Editing a minibinder against an antibiotic biosynthesis monooxygenase

The surface our binder covers lies on an antibiotic biosynthesis monooxygenase from a Chloroflexota bacterium. It spans helices, strands and a loop, mixing hydrophobic side chains with histidines and acidic residues. Every structure and binding effect here is a computational prediction, not a measurement.

The target: METVAIVLSVGEDRVDEFEQGFREHELPVWQDLSGRGVLVRASLSRLAITFQRTPDATEYLVIAVFADSEGHHQHDSHPGFQAWNTLADAYQVREPLAFGGETILRVDA

The starting 80-residue minibinder: SNLLGIEVDPEVAKAFFSNPDLLHDLAKQAEAEGSNEAYRRAIEILEKLLAHSPPFKGRAAASLRYRIQALIKKFEKQIQ

Predicted starting complex, target first:
Amino acid sequence: METVAIVLSVGEDRVDEFEQGFREHELPVWQDLSGRGVLVRASLSRLAITFQRTPDATEYLVIAVFADSEGHHQHDSHPGFQAWNTLADAYQVREPLAFGGETILRVDA
Amino acid sequence: SNLLGIEVDPEVAKAFFSNPDLLHDLAKQAEAEGSNEAYRRAIEILEKLLAHSPPFKGRAAASLRYRIQALIKKFEKQIQ
């Protein structure tokens, strides 16, 4: 099981457009991969607290938990994700931060 | 094709960051061979890919950079 975390910074004037695009384009990819047992959990959160302040931007935390490392490849190669990524890059006001590793402990509600 | 034999330049790096199948295939070729030489060669290629990374703002490129770093660590552990 692998957890991937990414921080995205979106200009305040484009937040609504970005969130709508994410719902329309990425959420269906997540739903498809979840239905195939590839994606265990995913979420998009608006960050209230960050290590680094970006003026005039809203920051987001993308969490994706994959069953294994093959799932991460299947996500990145998914045609829906590749199409969304060509649109989504225009919203970013700085380079994304990426973290990840093996999920060694977990609790579900 | 034989990805363990490639030379990395900016155009090769651009191709890898545009097509996640290339990274996947490189890793599979190194693992199929399973020798210390194959792992060292794969690490060399992966390090050069990071050094030639194009500027990026998107999540896909950030994820690929994470996967490259994860593969380097994995293959370093395989070498005796």

The binder meets this surface with helix 2, helix 4 and the loop before helix 4. We compare each mutant with the baseline, the best design so far.

Problem: Do Leu46Ala and Tyr66Ile leave binding unchanged?

Solution: No, predicted binding goes up, and this mutant becomes the baseline. On helix 4, Tyr66 hydrogen-bonds to target Glu2 and the Gly101 backbone; the smaller isoleucine gives up those bonds and rests against target Ala98 and Phe99. Position 46, on helix 3, has no lasting target contact. Compact hydrophobic packing may suit this strand, but we cannot credit either edit alone.

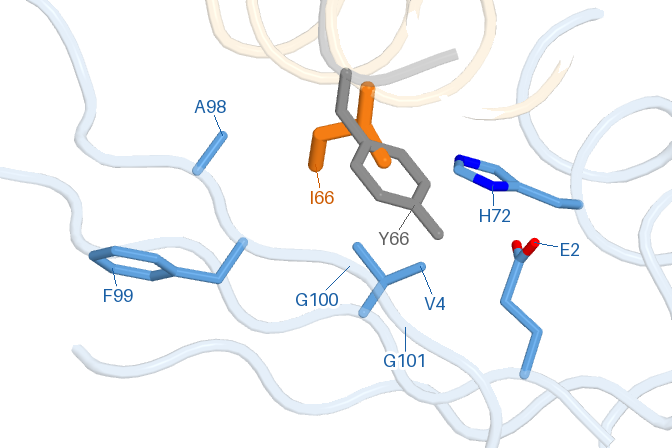
Tyr66Ile, with the old side chain gray, the new one orange, and target residues including Glu2, Ala98 and Phe99 blue. Dashes in these pictures mark polar contacts in a single prediction; the text goes by what most predictions agree on, which may be fewer bonds.

Problem: Does Ala60Val sacrifice binding strength?

Solution: No, predicted strength is about the same, and the baseline stays. On helix 4, valine keeps alanine's contact with target Phe81 but loses target Asn85. Nearby polar contacts rearrange, and the added bulk brings no evident benefit.

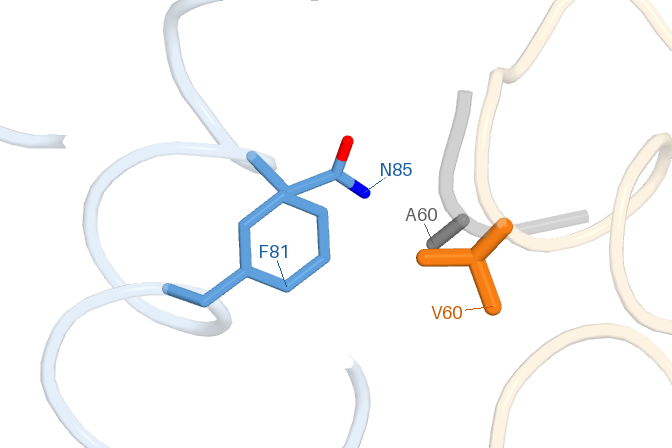
Ala60Val beside target Phe81 and Asn85.

Problem: Would you keep the Leu64Lys mutant or drop it?

Solution: Drop it; predicted binding suffers. Leu64, on helix 4, only grazes target Asp76, and lysine finds no lasting partner despite that nearby negative charge. Binder Ala60 also loses its packing against target Phe81 and Asn85, so the cost may be indirect.

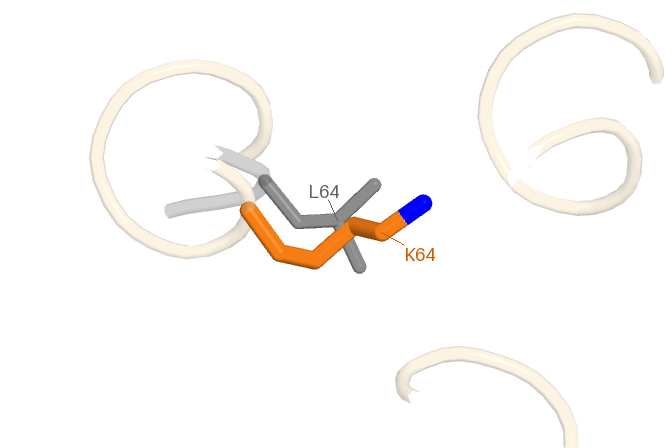
Leu64Lys, with no target residue close enough to draw.

Problem: Could you tell me whether Arg59Tyr with Ile66Tyr improves affinity?

Solution: No, predicted affinity drops. Arg59, on helix 4, lies against target Ile6, Leu8 and Phe81 and forms a salt bridge with target Glu26. Tyrosine retains some packing but has no charge for the bridge. That loss may matter, though Tyr66 also gives up target Ala98 while reaching His72, Gly100 and Gly101.

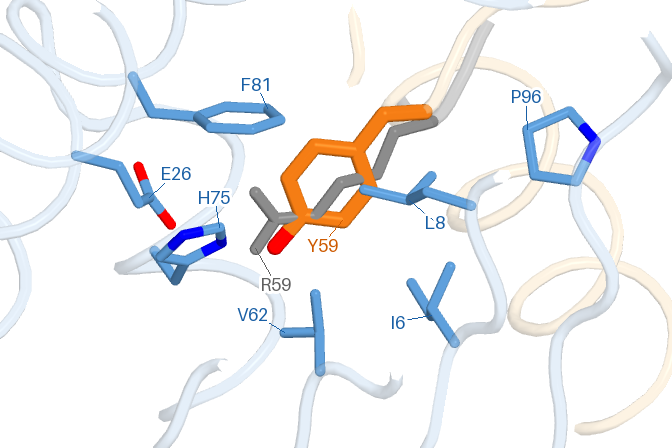
Arg59Tyr among target Ile6, Leu8, Glu26 and Phe81.

Problem: How do Asp25Glu, Lys57Ser, Ala60Arg and Ile66Tyr affect recognition of the target?

Solution: Predicted recognition suffers greatly. Arg60 keeps target Asn85 but loses Phe81, and Tyr66 again leaves target Ala98. Loop residue 57 exchanges faint contacts for a brush with target Asp89, while position 25, on helix 2, stays off the interface. The blame cannot be divided among them.

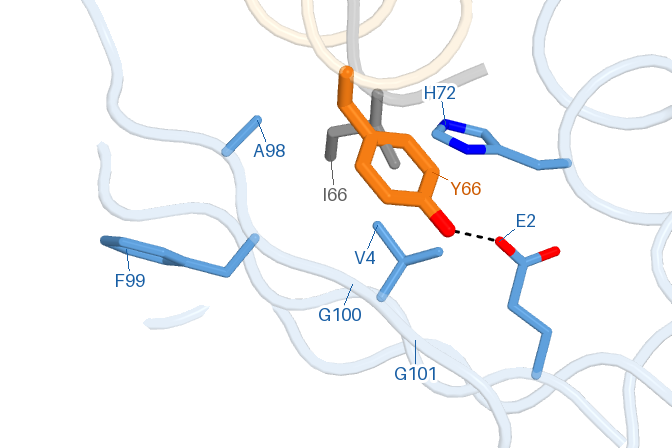
Ile66Tyr near target Glu2, His72, Ala98 and Phe99.

Problem: Is the Phe56Arg mutant a stronger or weaker binder than the baseline?

Solution: Neither; it is predicted to be about on par and is not carried forward. The loop phenylalanine skims target Glu95 and Pro96, whereas arginine forms a salt bridge with Glu95. Binder Ala60 and Ala62 lose some packing, perhaps cancelling the gain.

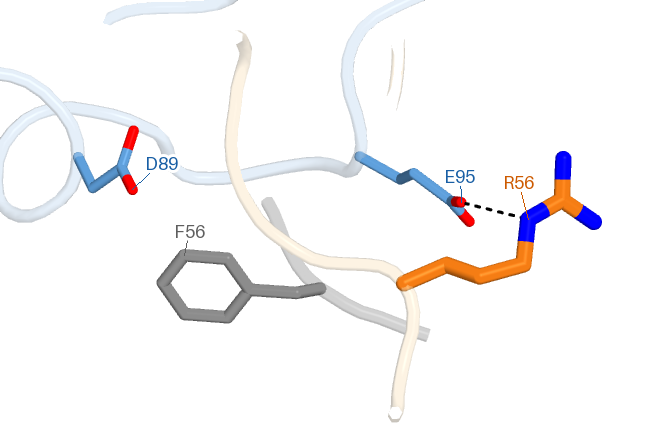
Phe56Arg beside target Asp89 and Glu95.

Problem: Does Leu22Ile leave binding unchanged?

Solution: No, computed binding goes up, giving a new baseline. Neither side chain at this helix 2 position holds onto the target. Elsewhere, binder Phe56 settles against target Pro96, the Lys57 backbone bonds to target Gln92, and Arg59 bonds to target His75. The different branching may adjust how the binder presents these residues.

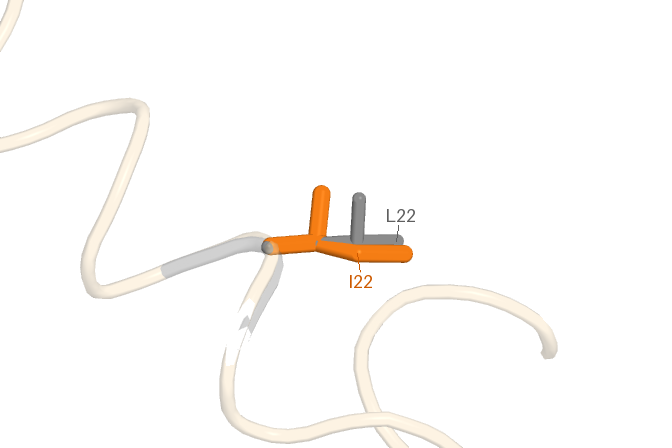
Leu22Ile, with no target residue close enough to draw.

Problem: Does Pro54Gly sacrifice binding strength?

Solution: No, predicted strength improves, and the edit joins the baseline. This loop position makes no stable target contact either way, but its neighbors rearrange. Phe56's packing and Lys57's bond to target Gln92 disappear; Lys57 and the Gly58 backbone now engage target Glu95, and the Arg59 backbone bonds to target Asp89. Glycine's flexibility plausibly allows a fit that proline's ring restricts.

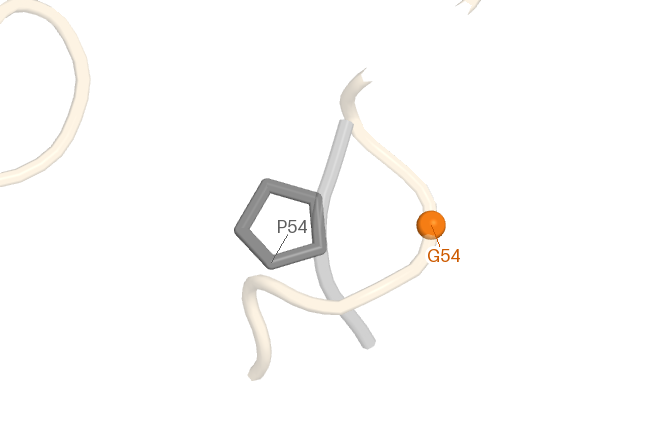
Pro54Gly, with the old binder laid onto the new pose and no target residue in range.

Problem: Would you keep or drop the mutant with Arg59Glu and Ile66Tyr?

Solution: Drop it; modelled binding suffers. Glu59 still touches target Leu8 and Phe81, but its reversed charge cannot pair with target Glu26. Tyr66 adds target Glu2 and Val4 while losing Ala98. The new contacts apparently do not repay what is lost.

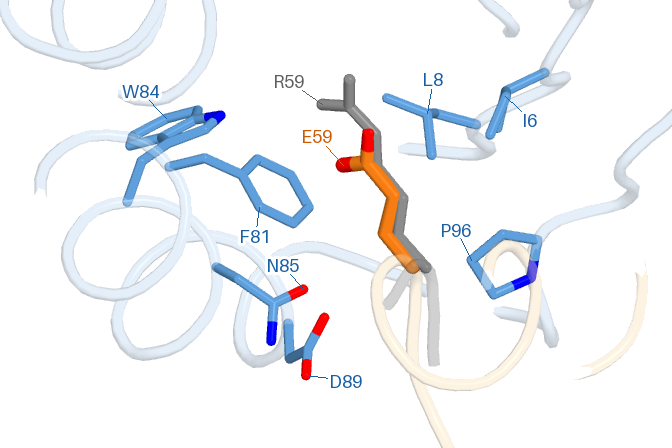
Arg59Glu among target Ile6, Leu8, Phe81 and Asp89.

Problem: Would you tell me whether Glu11Ser improves affinity?

Solution: No, predicted affinity is steady, and the baseline stands. This helix 1 position has no persistent target contact before or after, which fits the result.

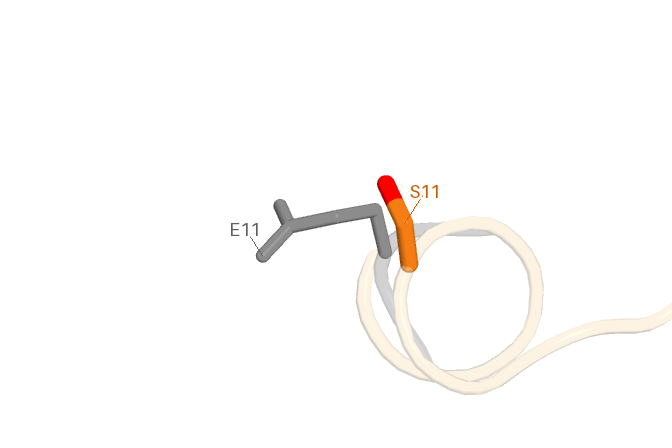
Glu11Ser, with no target residue close enough to draw.

Problem: I wonder, what do Arg59Glu and Ile66Glu do to recognition?

Solution: Predicted recognition suffers badly. The mutant cannot be placed reliably on the target, so we have no new contacts to read. Putting acids in place of both target Glu26's partner and a hydrophobic contact probably suits this already acidic surface poorly.

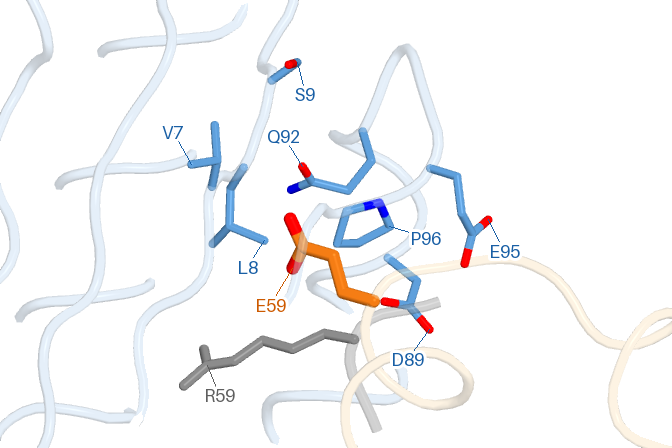
Arg59Glu, laid onto the earlier design's pose, near target Leu8, Asp89 and Glu95.

Problem: With Lys57Leu and Ser63Ala, is the binder stronger or weaker than the baseline?

Solution: Weaker, by prediction. Leucine lies against target Glu95 as lysine does, though without the complementary charge. On helix 4, alanine lacks the hydroxyl with which Ser63 hydrogen-bonds to target His72 and Asp76. Either loss could contribute.

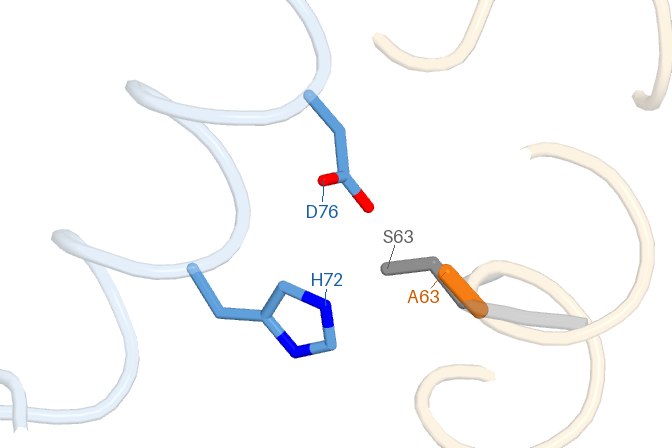
Ser63Ala beside target His72 and Asp76.

Problem: Do Lys57His, Arg59Phe, Leu64His and Ile66Thr leave binding unchanged?

Solution: No, predicted binding goes down sharply. Phe59 nestles among hydrophobic target residues, including Phe22, Val62 and Trp84; His57 bonds to target Glu95, and His64 meets target Asp76. Yet the salt bridge to target Glu26 is gone, and Thr66 retains only target Ala98. Broader packing at one position does not guarantee a better design.

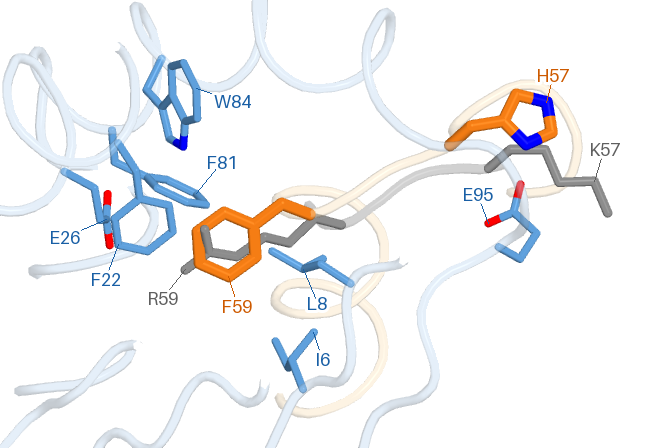
Arg59Phe and Lys57His with target Phe22, Glu26, Phe81, Trp84 and Glu95.

Problem: Do Asp21Glu, Lys57Phe, Gly58Asn and Ala62Leu sacrifice binding strength?

Solution: Yes, a great deal of predicted strength is sacrificed. In the baseline, Asp21 on helix 2 bonds to target His73 and Ser77, Lys57 and Gly58 hold target Glu95, and Ala62 on helix 4 grazes target Ala98. Larger residues might crowd these sites, but no trustworthy arrangement of the complex emerges to tell us.

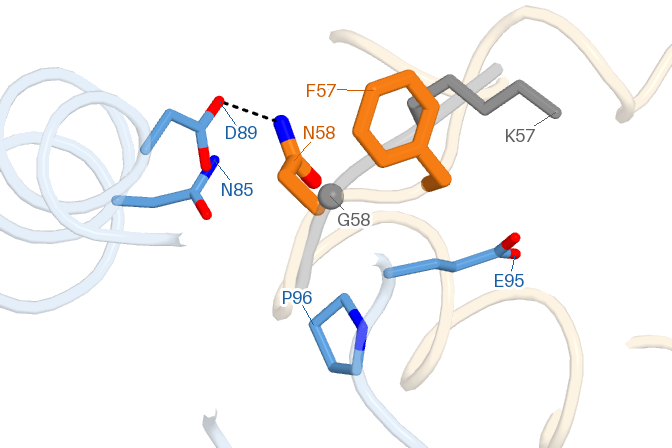
Gly58Asn and Lys57Phe near target Asn85, Asp89, Glu95 and Pro96.

Problem: Would you keep the Ile66Phe mutant or drop it?

Solution: Drop it; expected binding suffers. The ring keeps isoleucine's contacts with target His72, Phe99 and Gly100 but loses Ala98, as tyrosine does. Because this edit comes alone, it offers cleaner evidence that the site prefers an aliphatic side chain to an aromatic one.

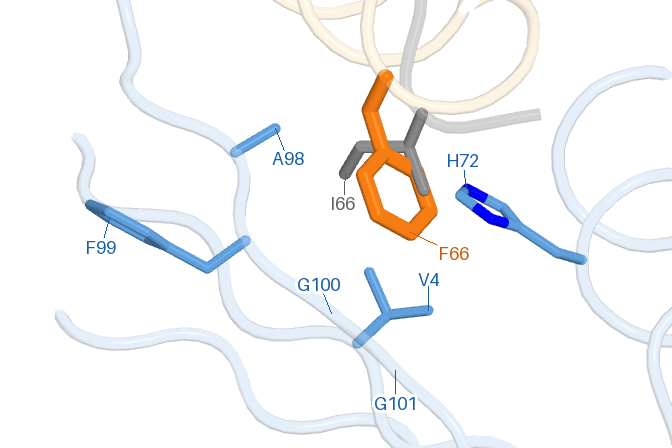
Ile66Phe against target His72, Ala98, Phe99 and Gly100.

Problem: Can you tell me whether His24Tyr with Arg59Gly improves affinity?

Solution: No, computed affinity drops. On helix 2, Tyr24 keeps target His73 and adds a hydrogen bond to target Glu70. Gly59 preserves the backbone bond to target Asp89 but has no side chain for target Leu8, Phe81 or Glu26, which seems the likelier cost.

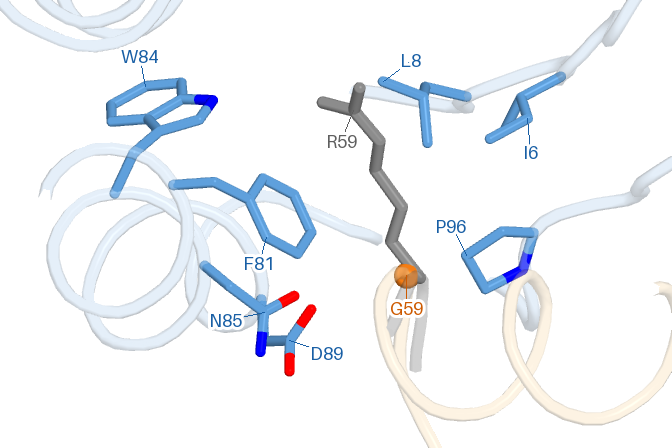
Arg59Gly near target Leu8, Phe81 and Asp89.

Problem: Can you help me understand how Lys57Arg and Arg59Lys affect recognition?

Solution: Predicted recognition suffers greatly, although both edits conserve charge. Arg57 stays against target Glu95, and Lys59 against target Leu8 and Phe81, but the bridge to target Glu26 disappears. Arginine's longer reach may be needed at 59, though the paired edit leaves this unproven.

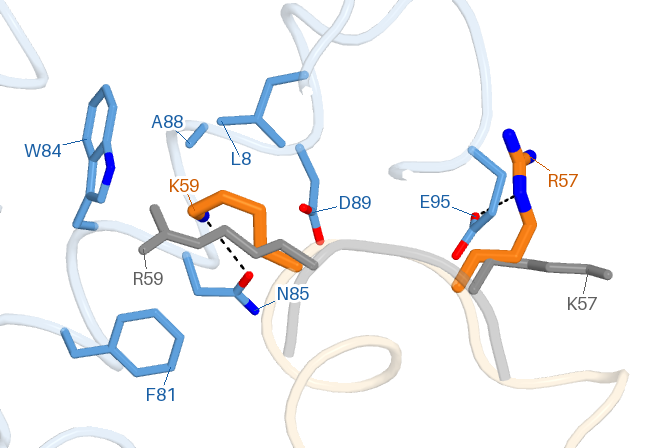
Arg59Lys and Lys57Arg with target Leu8, Phe81, Asp89 and Glu95.

Problem: Do Pro20Leu and His24Gln make a stronger or weaker binder than the baseline?

Solution: Far weaker, by prediction. Leucine loses proline's seat on target Asp76 and Ser77, and glutamine scarcely reaches target His73. Binder Asp21 also loses its hydrogen bonds, suggesting that this stretch of helix 2 loosens as a unit.

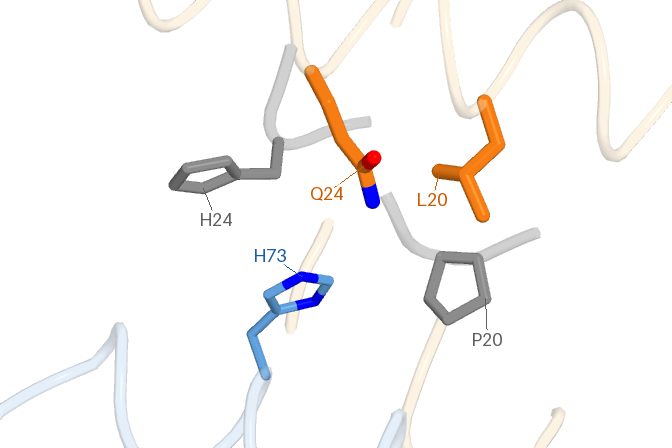
Pro20Leu and His24Gln near target His73, with the old binder laid onto the new pose.

Problem: Do Glu11Ser, Tyr39Phe, Leu64Met and Ile66Leu leave binding unchanged?

Solution: No, predicted binding goes up, and all four edits are kept. Leu66 covers target Ala98, Phe99 and Gly100 while releasing His72. Met64, like leucine, grazes target Asp76; Ser11 and Phe39, the latter on helix 3, remain off the interface. Binder His24 gains a hydrogen bond to target His73 as Asp21 loses its bond to target Ser77. These contacts do not single out a cause.

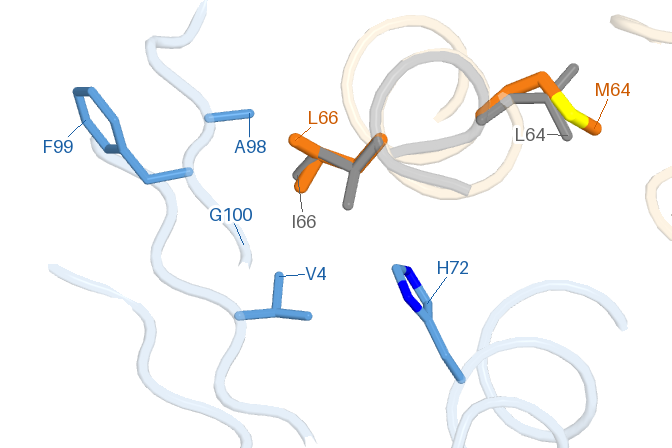
Ile66Leu and Leu64Met near target His72, Ala98, Phe99 and Gly100.

This last mutant is the best overall, predicted to bind far better than the start, with a confidently modelled interface. Relative to the start, it carries Glu11Ser, Leu22Ile, Tyr39Phe, Leu46Ala, Pro54Gly, Leu64Met and Tyr66Leu.

The final design: SNLLGIEVDPSVAKAFFSNPDILHDLAKQAEAEGSNEAFRRAIEIAEKLLAHSGPFKGRAAASMRLRIQALIKKFEKQIQ

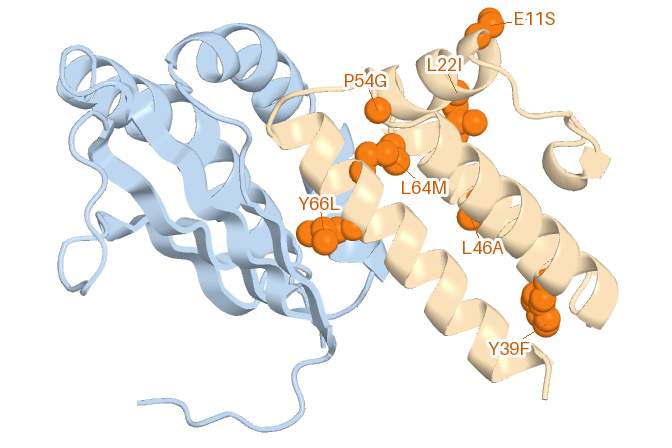
The final complex, with the target pale blue, the binder pale orange, and side chains that differ from the start as orange spheres.

So what does this target want? On binder helix 4, the predictions favor arginine at 59, combining packing against target Leu8 and Phe81 with a salt bridge to Glu26. They favor leucine or isoleucine at 66, against target Ala98 and Phe99, and serine at 63, bonding to target His72 and Asp76. Binder Arg67, never edited, rests on target His72 and His73. On helix 2, they favor keeping Pro20, Asp21 and His24 against the helix bearing target His73. In the loop, Lys57 and Gly58 hold target Glu95, while Gly54 there and Ile22 on helix 2 help without direct contact.

The predictions disfavor an aromatic ring at 66 and lysine at 64. Every mutant that replaces Arg59, or puts glutamate or threonine at 66, also fares worse, though always alongside other edits. Above all, they argue against giving up the bridge to target Glu26 in return for extra packing.